The target is a TetR-family transcriptional regulator from Vibrionaceae, given here as a sequence that may be only one domain of it. Proteins of this family typically bind DNA and regulate transcription.

Target sequence: MNDRSFISHPNIIATMNEKKQRILAAAEKLLAELGFHGLSMQMVAKEANVAAGTIYRYFNDKEDLLNQLHDHILSYIAAQISHNIVDSMPIKQRYRTMWLNLWHMTINGDAPLVIRGQFQSLPCQNKQDRIRLSQKLFSPVATMFNDGKACGLFKDLDNEVLSVLSLETSCSLARRQIHRGLEISDDEIEAVINASWDAITLH

The binder is a 71-residue minibinder, and this is its starting sequence, the first template.

Starting binder: MSARRRRRVERELERQVEEGNNRYWLLLSFFRSFFDDDDDDGDGFLFSFFRLLLSLFISDDEYDSFLRSVS

Co-folded model of the target and the binder:
């Protein structure tokens, strides 16, 4: 392969990101198939189509690889939950968008999460950073429920209860479609969104 | 969420990892990232996100079985 670059650092940076992404995607796949103890750095390098020594340019060891994989998956999930949501949207539109984001993320769960998303976040370096990232994961959903309760739109229930009655129906139905042969049309999806919205609103 | 509920969930995830159920390693790692031993975890909403993660990683039968075991 004759990889000559007449252009500066941008090509090198893109190549490094691409290899790192392939390594993380390979690690996610192999972790799911073989588990933590069955996975080795050599297996990951082979699956990612990178030289065995190249993996160590990006990751110190298996623990570092899996910690960075963890951080990338959480960042992807956070980005997917809040996809196409802005604070100025009416609460019902935020709800519908979140419901659909959860549906699409769950229904498409066969593909490695690392491949489907763009990585915008740096890996977390310690436990406190991971807690902060996790709090970001639930912040848009909690804000929506809290806003709706504050303005009198939603029933005054704990956010976990609101979630079970509403957003979690998205994941529940998607699991049944994937694993139990349930088939839901686009029109039925809209009906479910509206029904689950009605379940949490004051009448 | 109570510290007792959190510890029940963590112990069951640990048991699943010890039994070689591969997908639970990531779930355990994510669960630990939601809760600090020293932090106030009065926001029961974090368990809803954990159920989301269960939905992404395990089958419907496993999902129901896991939740029964920690309830």
């Amino acid at each position: 392969m004759n990889d000559r670059s007449f252009i500066s650092h941008p090509n090198i940076i893109a190549t490094m990101n691409e290899k790192k992404q392939r390594i993380l995607a390979a690690a996610e796949k192999l972790l799911a198939e073989l588990g933590f103890h069955g996975l080795s750095m050599q297996m990951v390098a082979k699956e990612a189509n990178v030289a065995a020594g190249t993996i160590y340019r990006y990751f110190n060891d298996k623990e570092d690889l899996l910690n960075q994989l963890h951080d990338h998956i959480l960042s992807y999930i956070a980005a997917q939950i809040s996809h196409n949501i802005v604070d100025s949207m009416p609460i019902k539109q935020r709800y519908r968008t979140m419901w659909l984001n959860l549906w699409h993320m769950t229904i498409n769960g066969d593909a490695p999460l690392v491949i489907r998303g763009q990585f915008q976040s740096l890996p977390c370096q310690n436990k406190q950073d991971r807690i902060r990232l996790s709090q970001k994961l639930f912040s848009p959903v909690a804000t929506m429920f809290n806003d709706g309760k504050a303005c009198g739109l939603f029933k005054d229930l704990d956010n976990e209860v609101l979630s079970v009655l509403s957003l979690e129906t998205s994941c529940s139905l998607a699991r049944r479609q994937i694993h139990r042969g349930l088939e839901i049309s686009d029109d039925e999806i809209e009906a479910v969104i509206n029904a689950s919205w009605d379940a949490i609103t004051l009448h | 969420m109570s510290a007792r509920r959190r510890r029940r969930v963590e112990r069951e995830l640990e048991r699943q990892v010890e039994e070689g159920n591969n997908r639970y390693w990531l779930l355990l790692s994510f669960f630990r990232s939601f809760f600090d031993d020293d932090d106030d975890d009065g926001d029961g909403f974090l368990f809803s996100f954990f159920r989301l993660l269960l939905s992404l990683f395990i089958s419907d039968d496993e999902y129901d079985s896991f939740l029964r075991s920690v309830s």

The site is almost entirely helical. Greasy target residues such as Leu31, Ile73, Ile77, Met105 and Phe138 lie among charged ones, notably Glu160, Glu168, Arg175 and Arg180. Structures and verdicts alike are computed: they give a model's opinion of the interface, not a laboratory measurement. Each variant is compared with the current template, which changes only when the answer says so.

Q: Phe30, in the binder's helix 2, packs against the target's His70, Ile73 and Leu74. What does the mutation F30L do?

A: It is predicted to be damaging. The model no longer settles on a confident placement, so there are no new contacts to read. Leucine is greasy but lacks the aromatic ring, which may matter here.

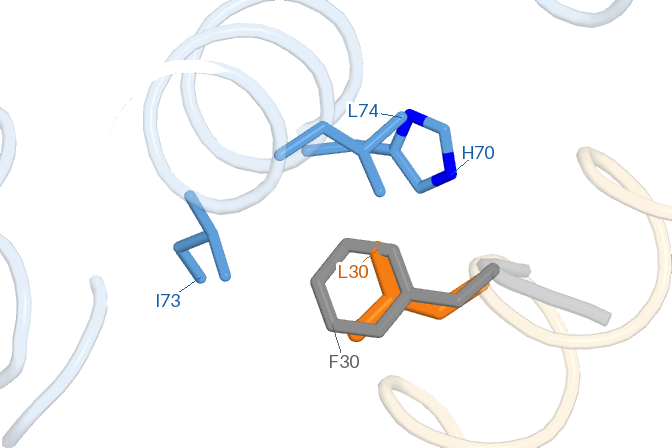
F30L, with the old side chain gray, the new one orange, and target residues His70, Ile73 and Leu74 blue. Only one of the repeated predictions is pictured each time, with dashes for its possible hydrogen bonds; the discussion ignores those that don't recur across predictions.

Q: Leu56, in helix 3, packs on the target's Ile77, Met105 and Thr106, while Ser59, in a loop, rests on His179. How does a variant with L56M and S59I fare?

A: The pair is predicted to be strongly damaging, and the binding pose becomes uncertain. Both new side chains are hydrophobic, so lost greasiness is not an obvious cause, and the two effects cannot be separated.

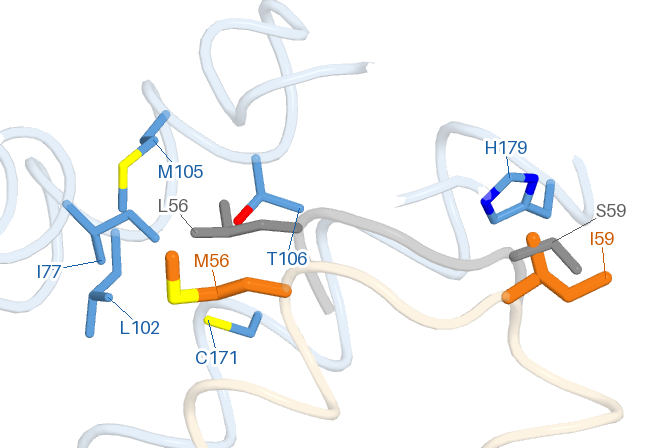
L56M and S59I, near target residues Ile77, Met105 and His179.

Q: Ser48, in helix 3, hydrogen-bonds to the target's Glu168. Asp60, in helix 4, forms salt bridges with Arg175 and Arg180. What follows from S48A plus D60N?

A: Strongly damaging, the model predicts, with no reliable pose. Alanine cannot make the serine's side-chain hydrogen bond and asparagine has no charge to offer the arginines. Either loss may contribute.

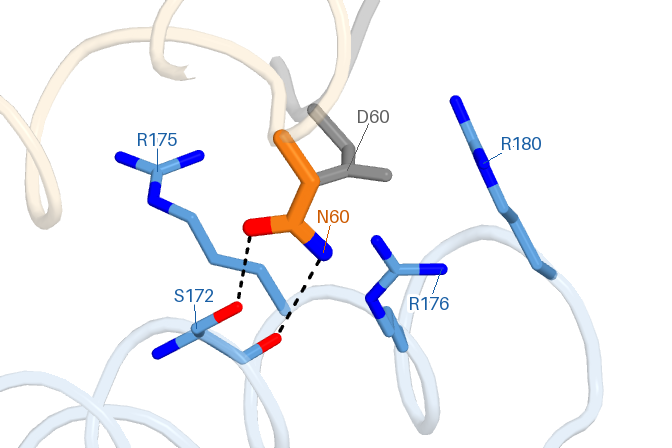
D60N, near target residues Arg175, Arg176 and Arg180.

Q: Asp37, in a loop, only grazes the target's Lys127, and Gly44, in helix 3, only grazes Glu160. Does the template accept D37M and G44E together?

A: This variant is predicted to be strongly damaging, and its placement is not trustworthy. One possible reason is charge: the first mutation removes a negative group near a lysine, and the second adds one near a glutamate.

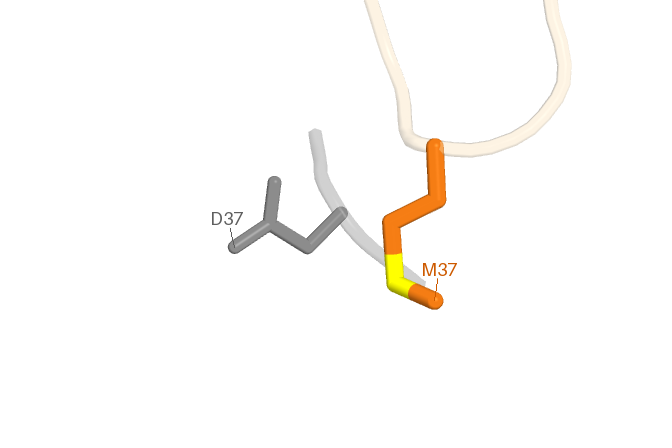
D37M, laid onto the earlier pose, with no target residue close enough to be drawn.

Q: Asp36, in a loop, packs on the target's Ile131. Glu19 in helix 1 and Leu46 in helix 3 have no steady target contact. What happens with E19K, D36S and L46S?

A: The trio is predicted to be strongly damaging, again without a dependable pose. The template's contacts do not explain so large a drop, nor which mutation drives it.

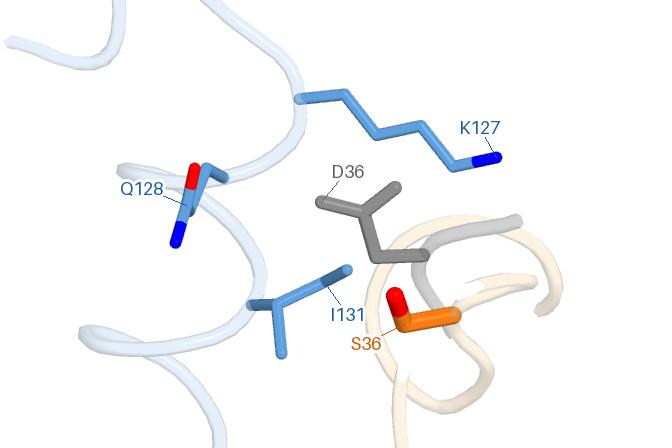
D36S, near target residues Lys127, Gln128 and Ile131.

Q: In helix 2, Trp25 packs on the target's Leu31, Phe36 and Leu66, and its neighbor Leu26 on Leu31 and Ile73. What is the effect of W25M with L26E?

A: A strongly damaging result is predicted, and the pose is lost. Glutamate would bring a charge to a greasy patch, a plausible problem, though the loss of tryptophan's broad ring may count too.

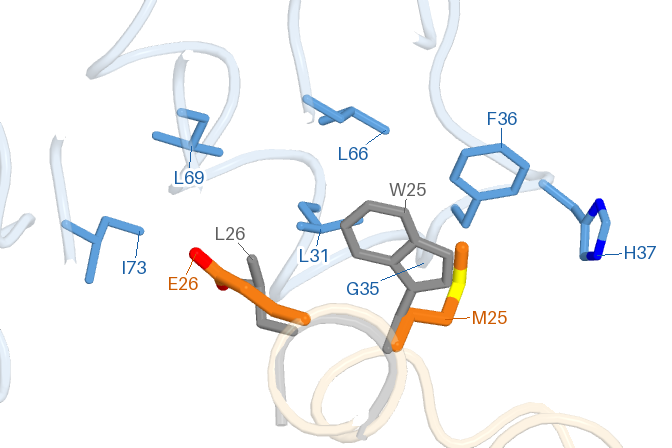
W25M and L26E, laid onto the earlier pose near target residues Leu31, Phe36, Leu66 and Ile73.

Q: Phe30 still packs on the target's His70, Ile73 and Leu74. In helix 3, Gly42 has no steady target contact and Gly44 grazes Glu160. Where does F30I, G42A and G44P lead?

A: The combination is predicted to be tolerated, about level with the template, and is not carried forward. Ile30 keeps His70 and Ile73 but loses Leu74. Elsewhere contacts are both gained and lost, which may be why the balance barely moves.

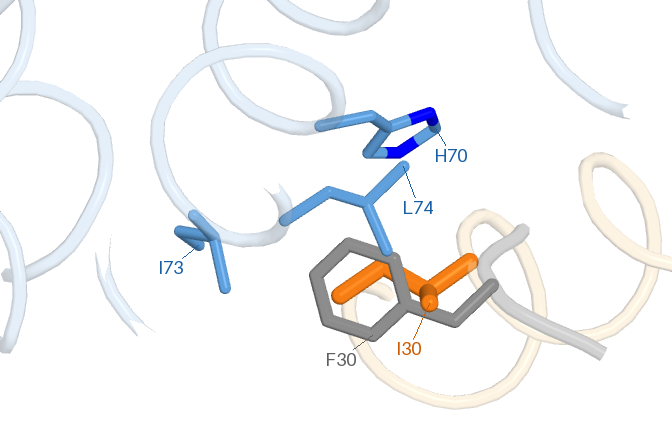
F30I, near target residues His70, Ile73 and Leu74.

Q: Leu46, in helix 3, has no steady contact with the target. What does L46Y change?

A: It is predicted to be advantageous, and Tyr46 joins the template. The new side chain packs on the target's Gln135, probably because tyrosine is large enough to reach it and polar enough to suit it.

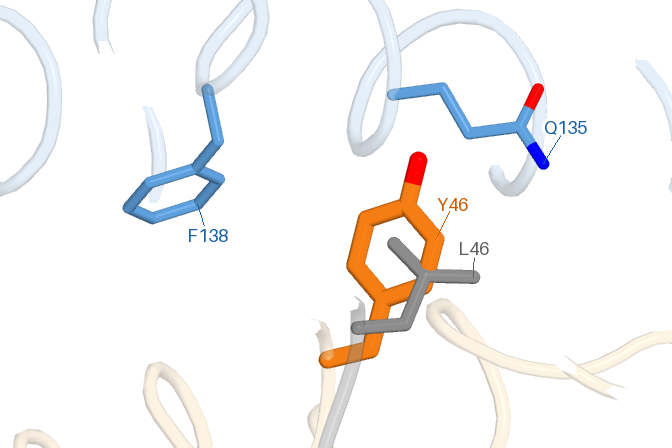
L46Y, near target residues Gln135 and Phe138.

Q: At helix 2, Asn22 packs on the target's Ala32, Leu34 and Gly35, and its side chain hydrogen-bonds to the backbone of Glu33. Arg23 packs on Ala32. What do N22P and R23K do?

A: Together they are predicted to be advantageous, and both enter the template. Pro22 packs on Ala32 and Glu33, while Lys23 touches nothing steadily. The backbones of Ser55 and Ile58 gain hydrogen bonds to Arg175, but Tyr46 loses Gln135. These mixed contacts do not clearly explain the gain.

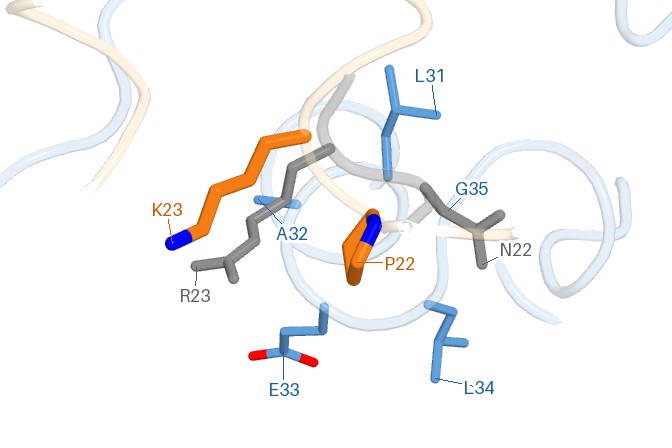
N22P and R23K, near target residues Ala32, Glu33, Leu34 and Gly35.

Q: Pro22 now packs on the target's Ala32 and Glu33, and Ile58, in a loop, hydrogen-bonds to Arg175 through its backbone. How does P22I with I58Y turn out?

A: Strongly damaging, by prediction, with no confident pose. Tyrosine has the same backbone groups as isoleucine, so the contacts alone do not account for the failure or assign it to one mutation.

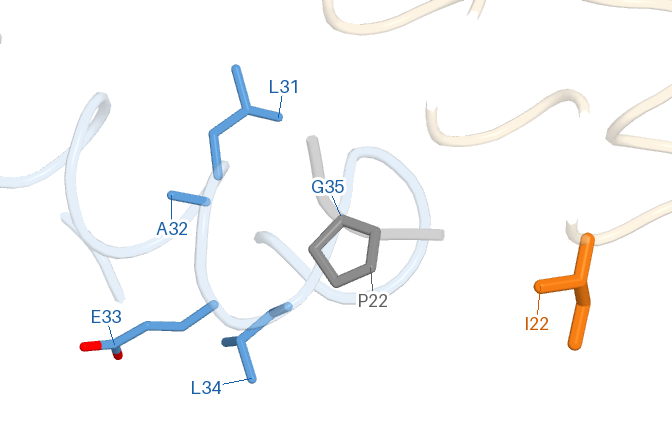
P22I, laid onto the earlier pose near target residues Ala32, Glu33 and Gly35.

Q: In helix 2, Ser29 hydrogen-bonds to the target's His70 and Phe30 packs on His70, Ile73 and Leu74. Leu53, in helix 3, packs on Ile77. What becomes of S29A, F30Y and L53R?

A: The model predicts a strongly damaging change and cannot place the binder confidently. Arginine's charge seems ill-suited to Ile77, and alanine cannot replace serine's side-chain hydrogen bond, but no single mutation can be blamed.

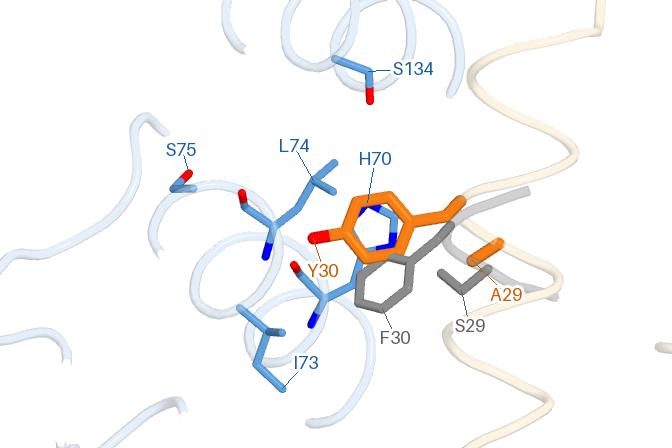
S29A and F30Y, laid onto the earlier pose near target residues His70, Ile73 and Leu74.

Q: Phe34, in helix 2, packs on the target's Ser134 and Phe138. What does F34L do on its own?

A: It is predicted to be strongly damaging. Leu34 keeps Phe138 but loses Ser134, perhaps because it is smaller, while Pro22 gains Gly35. The contact changes look modest beside the size of the drop.

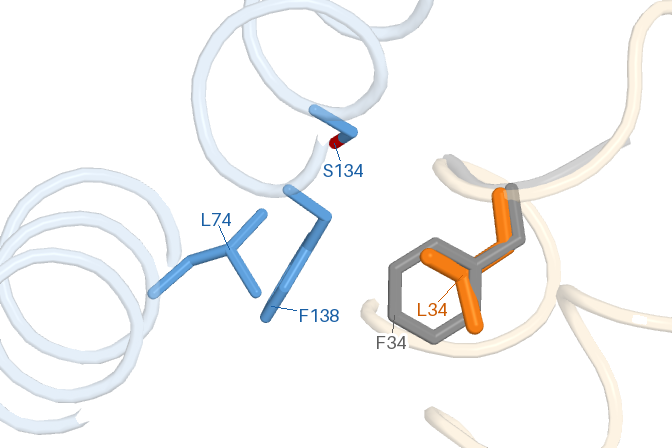
F34L, near target residues Leu74, Ser134 and Phe138.

Q: With Phe30 packing on the target's His70, Ile73 and Leu74, how does F30I behave alone in this template?

A: Here it is predicted to be damaging. Ile30 holds only His70, and Pro22 and Phe45 each lose a contact as well. The smaller, ringless side chain probably fills this spot less well.

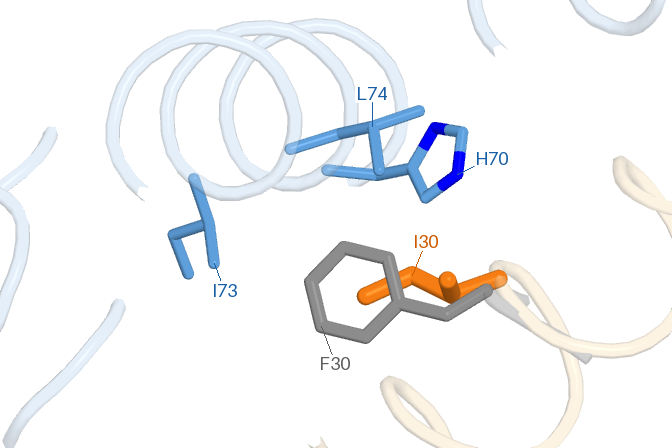
F30I alone, near target residues His70, Ile73 and Leu74.

Q: Phe45, in helix 3, packs on the target's Val141, Ala142, Phe145, Asn159 and Ser163; Phe30 sits as before. What do F30Y and F45M do together?

A: They are predicted to be strongly damaging, leaving no firm pose. Tyrosine adds a polar group beside greasy residues, and methionine removes a ring near Phe145. Either could hurt.

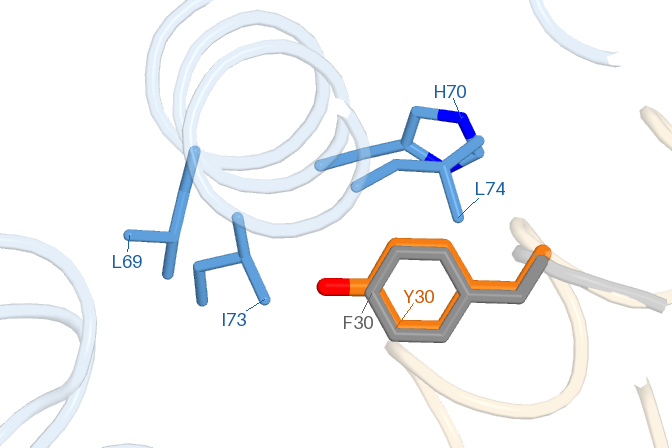
F30Y, laid onto the earlier pose near target residues His70, Ile73 and Leu74.

Q: Leu26, in helix 2, packs on the target's Leu31, Leu69 and Ile73, while the loop residue Asp36 only brushes Gln128 and Ile131. What is the outcome of L26V and D36H?

A: Another strongly damaging prediction, with the pose unresolved. Valine is smaller and may underfill the greasy patch, but the contribution of D36H is unknown.

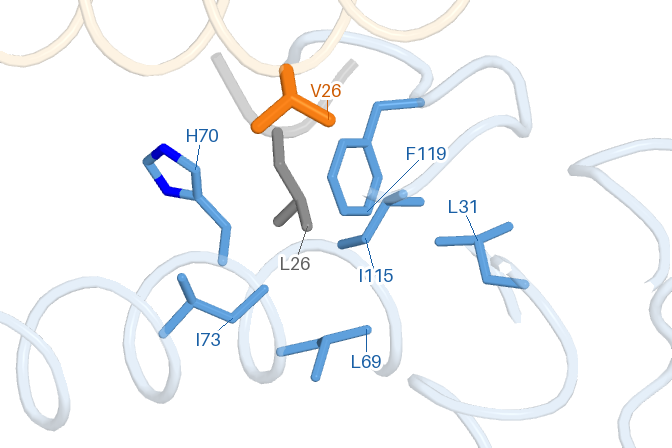
L26V, near target residues Leu31, Leu69 and Ile73.

Q: Phe34 packs on the target's Ser134 and Phe138. In helix 3, Phe49 packs on Phe138 and Val141, and Leu52 on Ile81 and Leu102. What if F34L, F49I and L52I arrive together?

A: The trio is predicted to be advantageous, and all three mutations enter the template. Leu34 and Ile49 both keep Phe138, Ile52 packs on Leu102 and Cys171, and Tyr46 regains Gln135. Since F34L alone did badly, its effect seems to depend on its companions, though which one matters is unresolved.

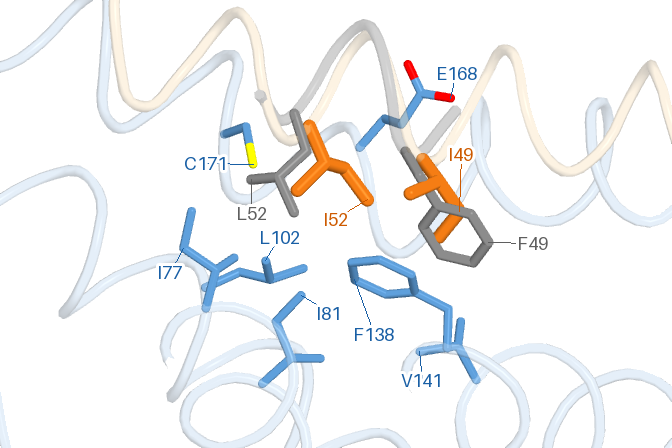
F49I and L52I, near target residues Leu102, Phe138, Val141 and Cys171.

Q: Leu26 now packs on the target's Leu31, His70 and Ile73, Phe45 on Val141, Ala142, Phe145 and Asn159, and Tyr63, in helix 4, on Arg175. What do L26Y, F45L and Y63K do?

A: The variant is predicted to be damaging. Tyr26 and Leu45 stay well packed, but Lys63 loses Arg175, as might be expected between two positive charges. Tyr46 also loses Gln135, so the cause remains shared.

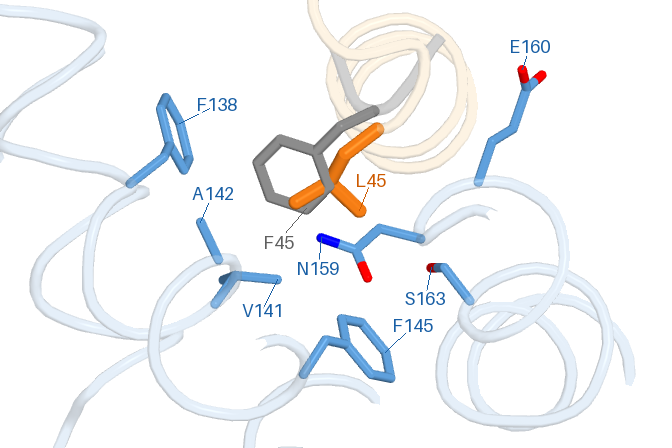
F45L, near target residues Val141, Ala142, Phe145 and Asn159.

Q: Ser48 packs on the target's Glu160 and hydrogen-bonds to Ser163 and Glu168. What does S48R bring?

A: Despite a new salt bridge with Glu168, it is predicted to be strongly damaging. The binder's Arg5 and Arg51 both lose their salt bridges with Glu160, possibly because another large positive side chain crowds or competes with them.

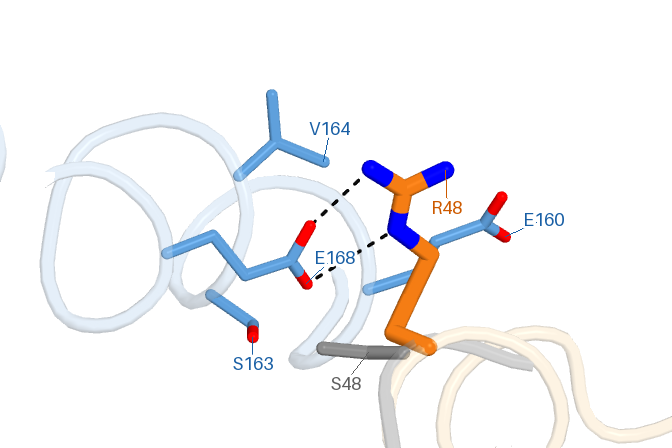
S48R, near target residues Glu160, Ser163, Val164 and Glu168.

The best design overall is therefore the template carrying L46Y, N22P, R23K, F34L, F49I and L52I. It is predicted to be far better than the start, with a confident modelled interface.

Final binder: MSARRRRRVERELERQVEEGNPKYWLLLSFFRSLFDDDDDDGDGFYFSIFRILLSLFISDDEYDSFLRSVS

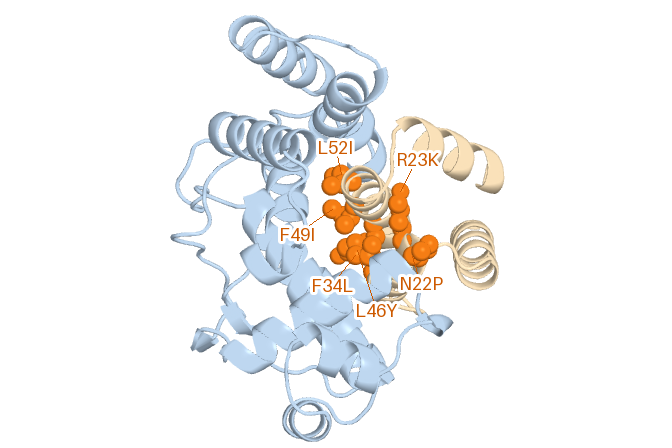
The whole final complex, target pale blue and binder pale orange, with side chains changed from the start as orange spheres.

What does this target want from a binder? The predictions favor a greasy helix 2 face: Trp25 and Leu26 against Leu31 and Ile73, and Phe30 against His70, Ile73 and Leu74. At position 30, leucine or isoleucine alone is worse, isoleucine with two glycine changes is merely level, and tyrosine fails in company. At position 26, glutamate, valine and tyrosine all appear in losing combinations, so leucine is the safer choice, not a proven requirement.

Helix 3 needs hydrophobic side chains at 45, 49, 52, 53 and 56, facing residues such as Phe138, Leu102 and Ile77. Position 34 favors leucine only alongside the changes at 49 and 52. Tyrosine suits position 46, even though its contact with Gln135 comes and goes.

Charge belongs at the edges. Arg5 and Arg51 pair with Glu160, and Asp60 and Asp61 with the target's arginines. Between them, position 48 favors small, polar serine; arginine there is unfavorable, and alanine fails alongside D60N. The predictions advise against charge in the greasy patches and against positive charge facing Arg175, though those warnings come from combined mutations and remain tentative.